The target is a transposase, or possibly a single domain of one, from the class of enzymes that move pieces of DNA around a genome. The site spans one face of a helix, the loop leading into it and a neighboring stretch of strand.

The target sequence: MKTESSLIVRAPPGRQLDLLRGEAARIAKANDVNWCTDRAAIGTRFCFDNDKAKTSFARICDDNGVPYQDG

The starting design, an 80-residue minibinder: NNLLKKQIKKMKKFILKNKKKILKRLKKLADKGDEDAEDALIIITSYLEMLDSGGEIRDNEEEYYERIMQYEPLIKKILQ

The target's helix presents a row of charges, R15, D18, R21, R26 and K29, while its strand offers W35, C36, T37, D38 and R39. The binder lays its second helix along the target's helix, reaches the strand with the loop that follows, and brings its third helix past the target's R21 and D18.

All structures and effects described here come from computation, and none has been measured in an experiment. Each mutant makes one or two swaps in the incumbent, the best binder so far, and is compared with it.

The first mutant changes G to Y at position 55 and R to Q at position 58, and it is predicted to bind far more weakly. The tyrosine settles against the target's W35 and C36, but the glutamine keeps none of the arginine's contacts, including a salt bridge to target D38. The binder's E56 also loses its backbone hydrogen bonds to the strand. That loosened grip may outweigh the new packing, though neither swap can be blamed alone.

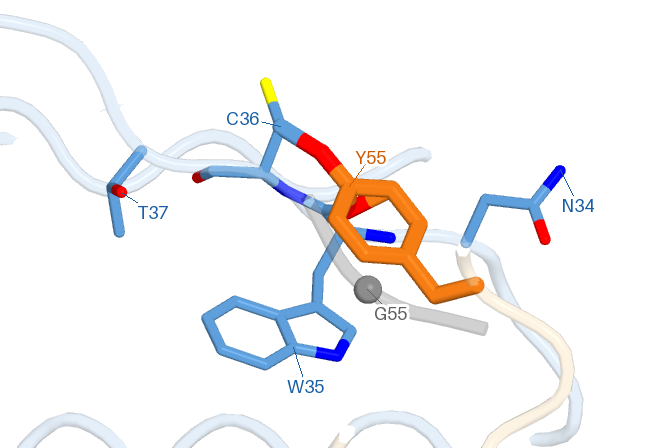
G to Y at position 55, with the old residue in gray, the new in orange, and target residues N34, W35, C36 and T37 in blue. In every panel, a dashed line is a polar contact in that particular model; the text follows the consensus of the predictions, so the two can differ.

Swapping S to E at position 53 and D to L at position 59 is predicted to diminish binding sharply. In the incumbent, S53 hydrogen-bonds to the target's W35, while D59 pairs with its R21 and hydrogen-bonds to its T37 and T44. Leucine's side chain can make no such polar links, but the mutant cannot be placed reliably on the target, so the cause is uncertain.

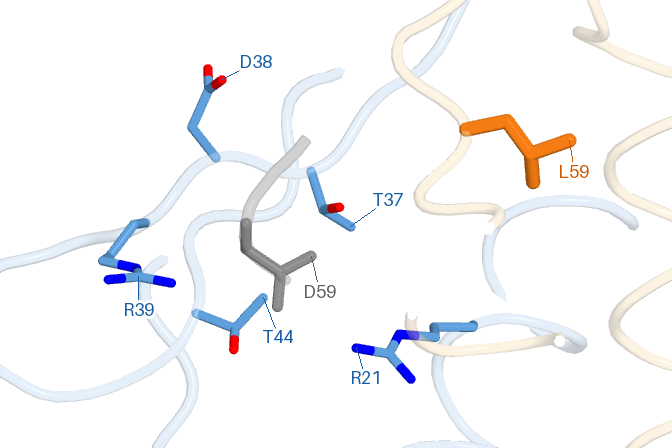
D to L at position 59, overlaid on the earlier design's pose, near target R21, T37 and T44.

With D to Y at position 39, the design is predicted to bind much more weakly. The aspartate forms a salt bridge with the target's R15. Tyrosine instead rests against target G14 and R15 and hydrogen-bonds to D18, which is apparently poor compensation for losing a negative charge beside an arginine.

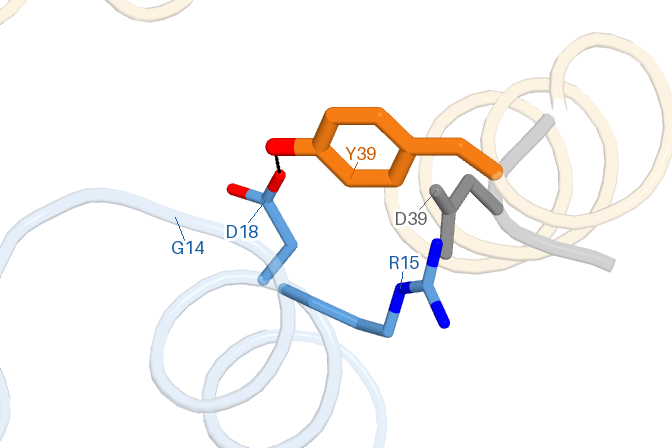
D to Y at position 39, with target G14, R15 and D18.

E to W at position 63, paired with Y to I at position 64, is predicted to diminish binding greatly. Both original residues engage the target's R21, the glutamate through a salt bridge and the tyrosine through packing. Tryptophan only grazes that arginine, and isoleucine finds no lasting contact, so the third helix probably loses much of its hold.

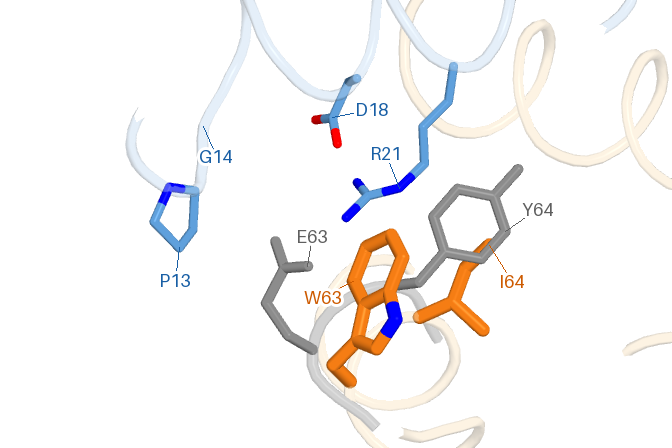
E to W at position 63 and Y to I at position 64, near target P13, D18 and R21.

A mutant with E to Y at position 63 and Y to F at position 64 is predicted to bind more tightly, and it becomes the incumbent. The old glutamate pairs with the target's R21 but sits uncomfortably near its negative D18. The new tyrosine nestles among target P13, L17, D18 and R21, hydrogen-bonding to D18 and the backbone of G14. The binder's F64 still leans on R21, and its N60 gains a hydrogen bond there. Trading repulsion for a well-fitted ring is a plausible explanation, although the swaps arrive together.

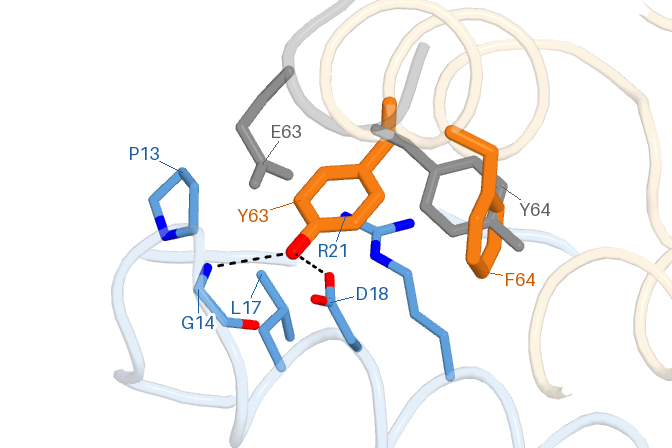
E to Y at position 63 and Y to F at position 64, the old binder overlaid on the new pose, with target P13, G14, L17, D18 and R21.

Changing I to V at position 43 and E to S at position 49 is predicted to boost binding, so both swaps carry forward. Valine touches the target's D18 as isoleucine does, and serine replaces a salt bridge to target R26 with a hydrogen bond. Elsewhere, the binder's D52 and Y63 gain hydrogen bonds while its R58 loses a salt bridge. The smaller side chains may let the helix seat better, but the contacts give no clear verdict.

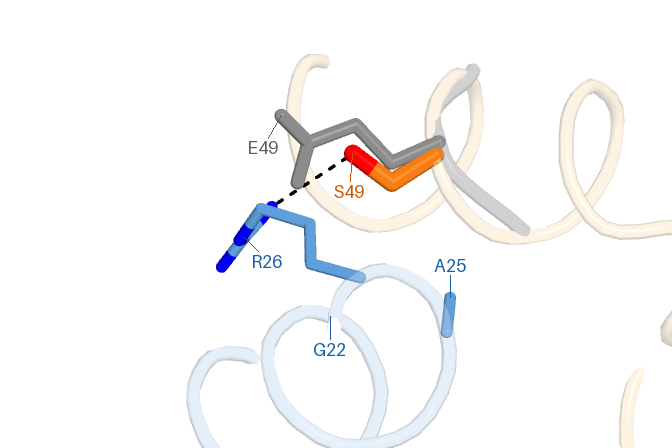
E to S at position 49, beside target G22, A25 and R26.

Next come K to D at position 5 and I to F at position 42, and the result is predicted to bind far more weakly. Position 5 has no stable contact in either form. Phenylalanine keeps the isoleucine's packing on target R15 and L19 and adds D18, but the binder's S46 and S49 lose hydrogen bonds, and its M50 leaves target W35. The ring may nudge the second helix out of place.

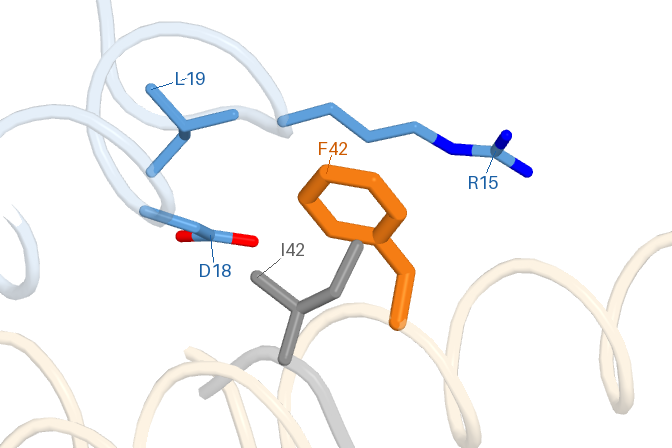
I to F at position 42, with target R15, D18 and L19.

Together, V to Y at position 43 and I to L at position 57 are predicted to diminish binding severely. Despite its size, tyrosine only brushes the target's D18, where valine sits snugly. Position 57 moves from target C36 to W35 and T37, and the loop regains backbone hydrogen bonds, but the binder's I42, D52 and N60 each lose a contact. The interface seems to shift at the helices' expense.

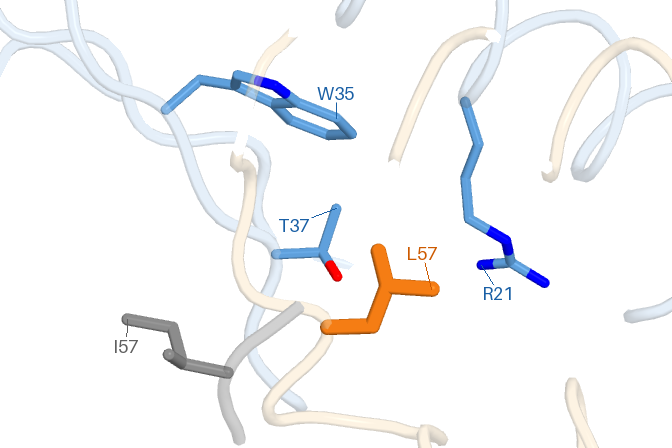
I to L at position 57, the old binder overlaid on the new pose, near target R21, W35 and T37.

Swapping I to V at position 42 and R to M at position 58 leaves predicted binding about the same, and the incumbent stays. Valine covers the target's R15 and L19 just as isoleucine does. The binder's R58 has no persistent contact by this stage, nor does methionine, so there appears to be little to lose.

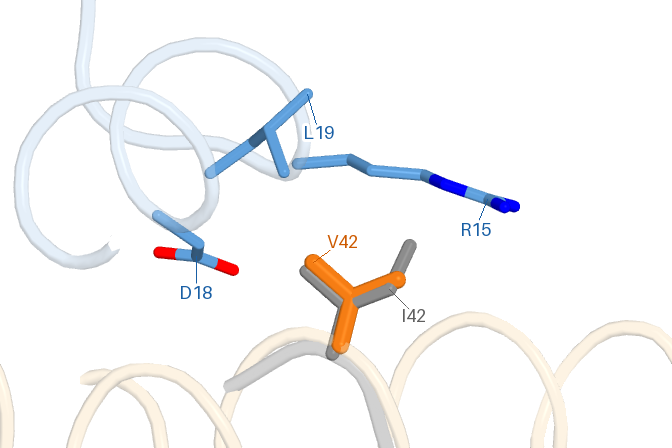
I to V at position 42, beside target R15, D18 and L19.

The single swap of Y to F at position 63 is predicted to diminish binding dramatically. Only a hydroxyl is removed, yet the hydrogen bonds to the target's G14 and D18 vanish and the ring's packing goes with them, leaving faint contact with target R21 and T37. The hydroxyl probably anchors the whole ring in this polar corner.

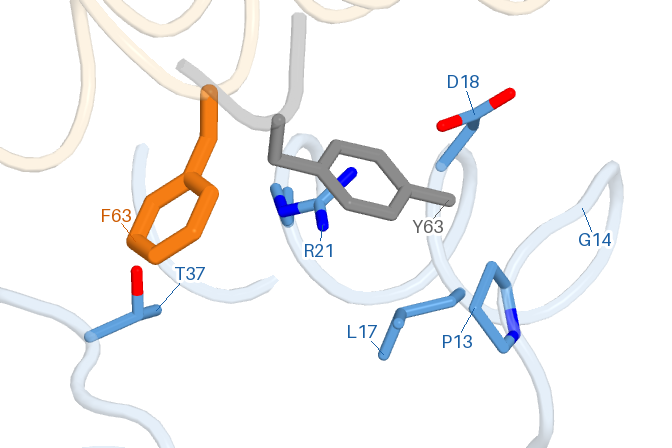
Y to F at position 63, among target P13, G14, L17, D18, R21 and T37.

A mutant carrying D to N at position 59 and R to W at position 67 is predicted to bind much more weakly. In the incumbent, D59 forms a salt bridge with the target's R21, and R67 forms one with its D18. Both swaps remove a complementary charge, a likely cost, but there is no dependable model of the new contacts.

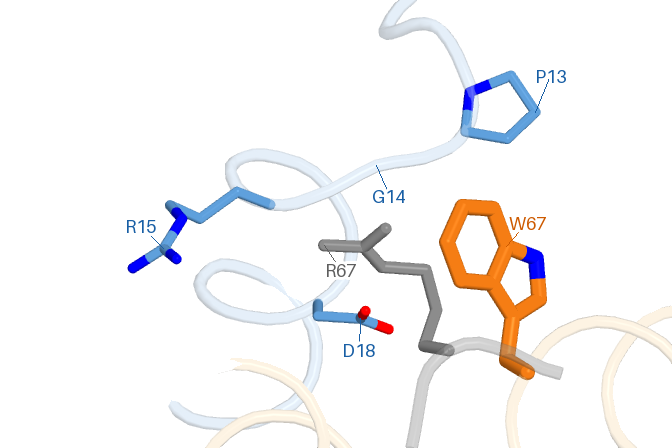
R to W at position 67, with target P13, G14, R15 and D18.

On its own, R to W at position 67 is also predicted to diminish binding steeply, so this swap is enough for a large loss. Again the binder's placement is unresolved. Arginine lies against the target's G14 and offsets the charge of its D18, a job that a bulky, neutral ring presumably cannot do.

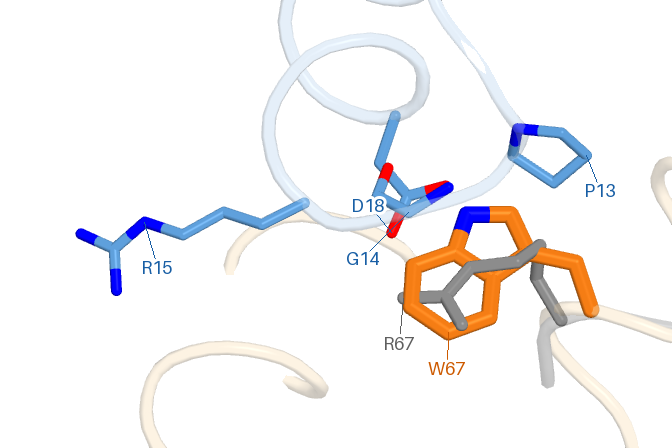
R to W at position 67, overlaid on the earlier design's pose, near target G14 and D18.

With D to E at position 52, predicted binding is essentially unchanged, and the swap is not kept. Glutamate preserves the salt bridge to the target's K29 while giving up the packing and backbone hydrogen bond there. An acid of either length seems to serve beside this flexible lysine.

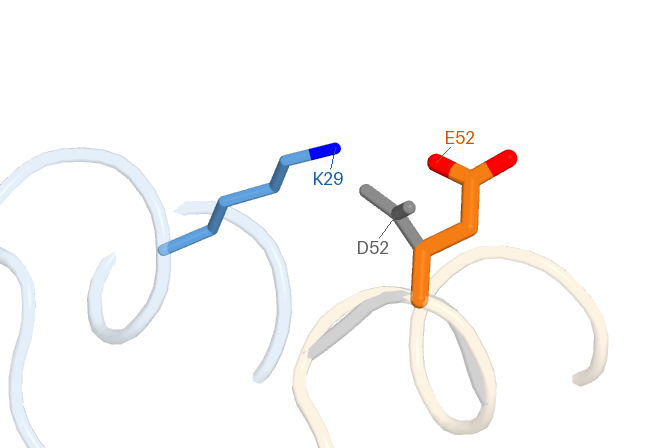
D to E at position 52, beside target K29.

Combining D to E at position 59 with F to Y at position 64 gives a design predicted to bind far more weakly. Glutamate keeps the links to target R21 and T37, but its extra length brings it close to the like-charged D38. Tyrosine hardly reaches R21, where phenylalanine packs, and the binder's N60 loses its hydrogen bond to that arginine. Repulsion and looser packing could both contribute.

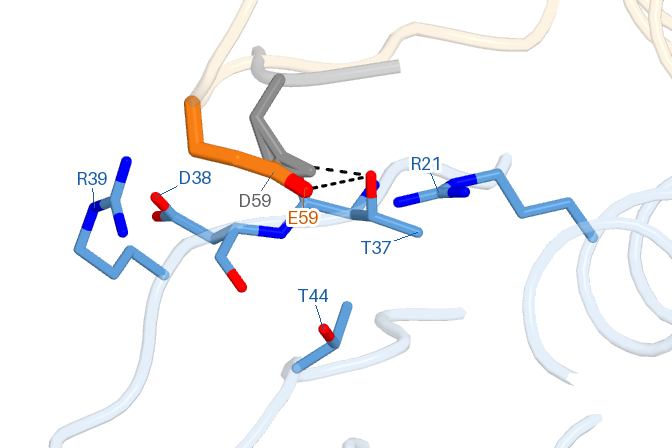
D to E at position 59, with target R21, T37, D38 and R39.

D to Y at position 59 is predicted to diminish binding. The ring lies across the target's R21, T37, D38 and R39, but it makes neither the aspartate's salt bridge to R21 nor its hydrogen bond to T37. Broad packing appears to replace those polar interactions only in part.

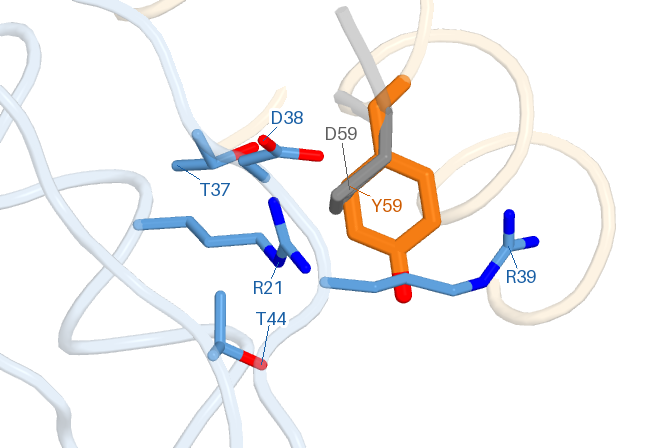
D to Y at position 59, near target R21, T37, D38 and R39.

After a swap of I to S at position 57, the design is predicted to bind more tightly and takes over as the incumbent. Serine keeps the contact with the target's C36 and adds hydrogen bonds to the backbone and side chain of its T37. The binder's N60 gains a backbone hydrogen bond to T37 too. A small polar residue probably suits this stretch of strand better than a greasy one.

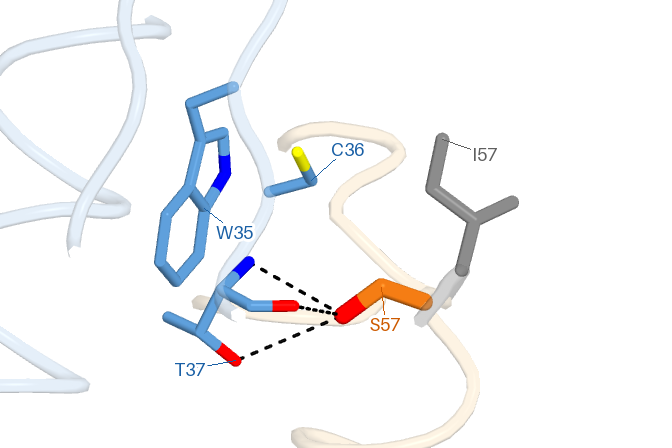
I to S at position 57, beside target W35, C36 and T37.

A mutant with E to D at position 38 and S to T at position 57 is predicted to bind about as tightly as the incumbent, which stays. The shorter acid still pairs with the target's R15. Threonine touches target C36 but lacks serine's hydrogen bonds to T37, which suggests that those bonds are not the whole reason serine helps.

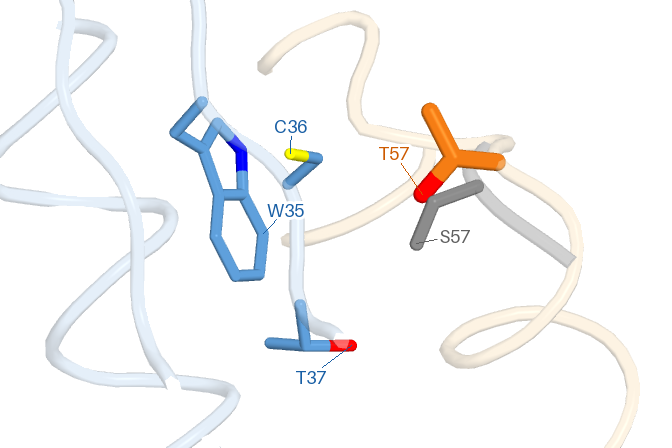
S to T at position 57, with target W35, C36 and T37.

Changing I to Y at position 42 and Y to E at position 63 is predicted to diminish binding heavily. No trustworthy arrangement of the complex emerges. Glutamate removes the well-anchored ring and may restore repulsion with the target's D18, while tyrosine may crowd isoleucine's spot on target R15 and L19. The two effects cannot be separated.

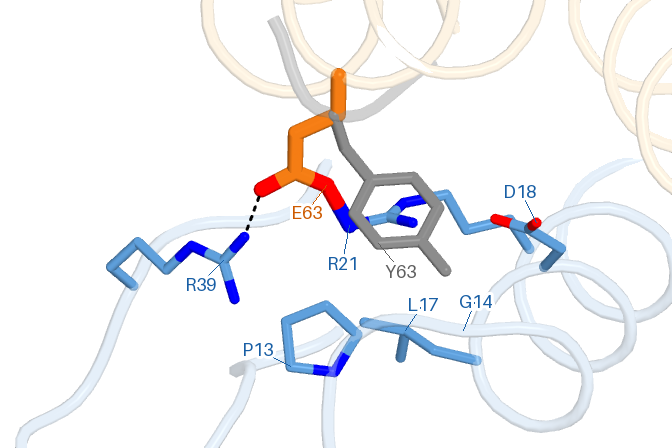
Y to E at position 63, among target P13, G14, L17, D18 and R21.

With S to Q at position 46 and G to L at position 55, the design is predicted to bind more weakly. Glutamine trades serine's hydrogen bond to the backbone of target D18 for packing along that helix and a hydrogen bond to R26. Leucine rests on target W35 and C36, where glycine makes scant contact, and the binder's D52 loses its backbone hydrogen bond to target K29. The added bulk may disturb the fit.

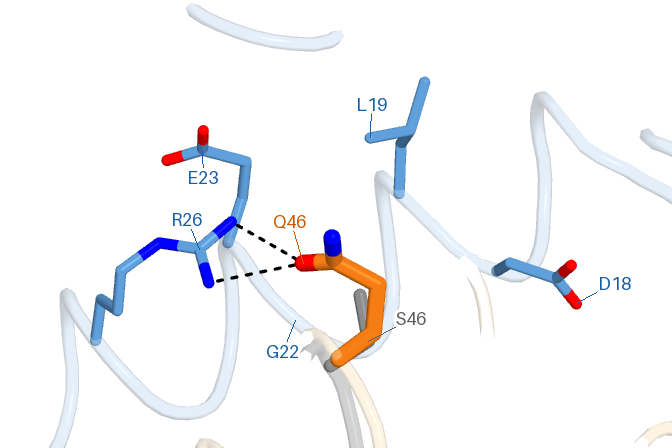
S to Q at position 46, near target D18, L19, G22 and R26.

The best design overall carries I to V at position 43, E to S at position 49, I to S at position 57, E to Y at position 63 and Y to F at position 64. It is predicted to bind far more tightly than the starting design, and its interface is modelled with confidence.

Its sequence: NNLLKKQIKKMKKFILKNKKKILKRLKKLADKGDEDAEDALIVITSYLSMLDSGGESRDNEEYFYERIMQYEPLIKKILQ

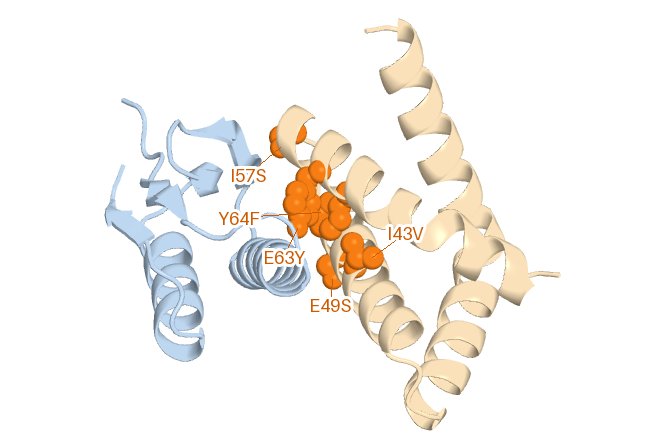
The whole final complex, with the target in pale blue, the binder in pale orange and the side chains that differ from the start as orange spheres.

The predictions favor a binder whose third helix closely matches the target's D18 and R21. That means tyrosine at binder position 63, with both ring and hydroxyl, aspartate at 59 to pair with R21, and arginine at 67 to pair with D18. Phenylalanine at 64 fits alongside them, though its contribution is never isolated. In the loop, position 57 does best with a small polar side chain facing the target's strand.

On the binder's second helix, the predictions favor aspartate at 39 opposite the target's R15, and they tolerate either acid at 38 and 52. The better designs have compact branched residues at 42 and 43 and serines at 46 and 49, although that evidence comes from paired swaps. The same caution applies to avoiding a longer acid at 59 or extra bulk at 42, 43, 46 and 55. The clearest thing to avoid is trading a matched charge for an aromatic ring: at 39, 59 and 67, that swap alone is predicted to diminish binding.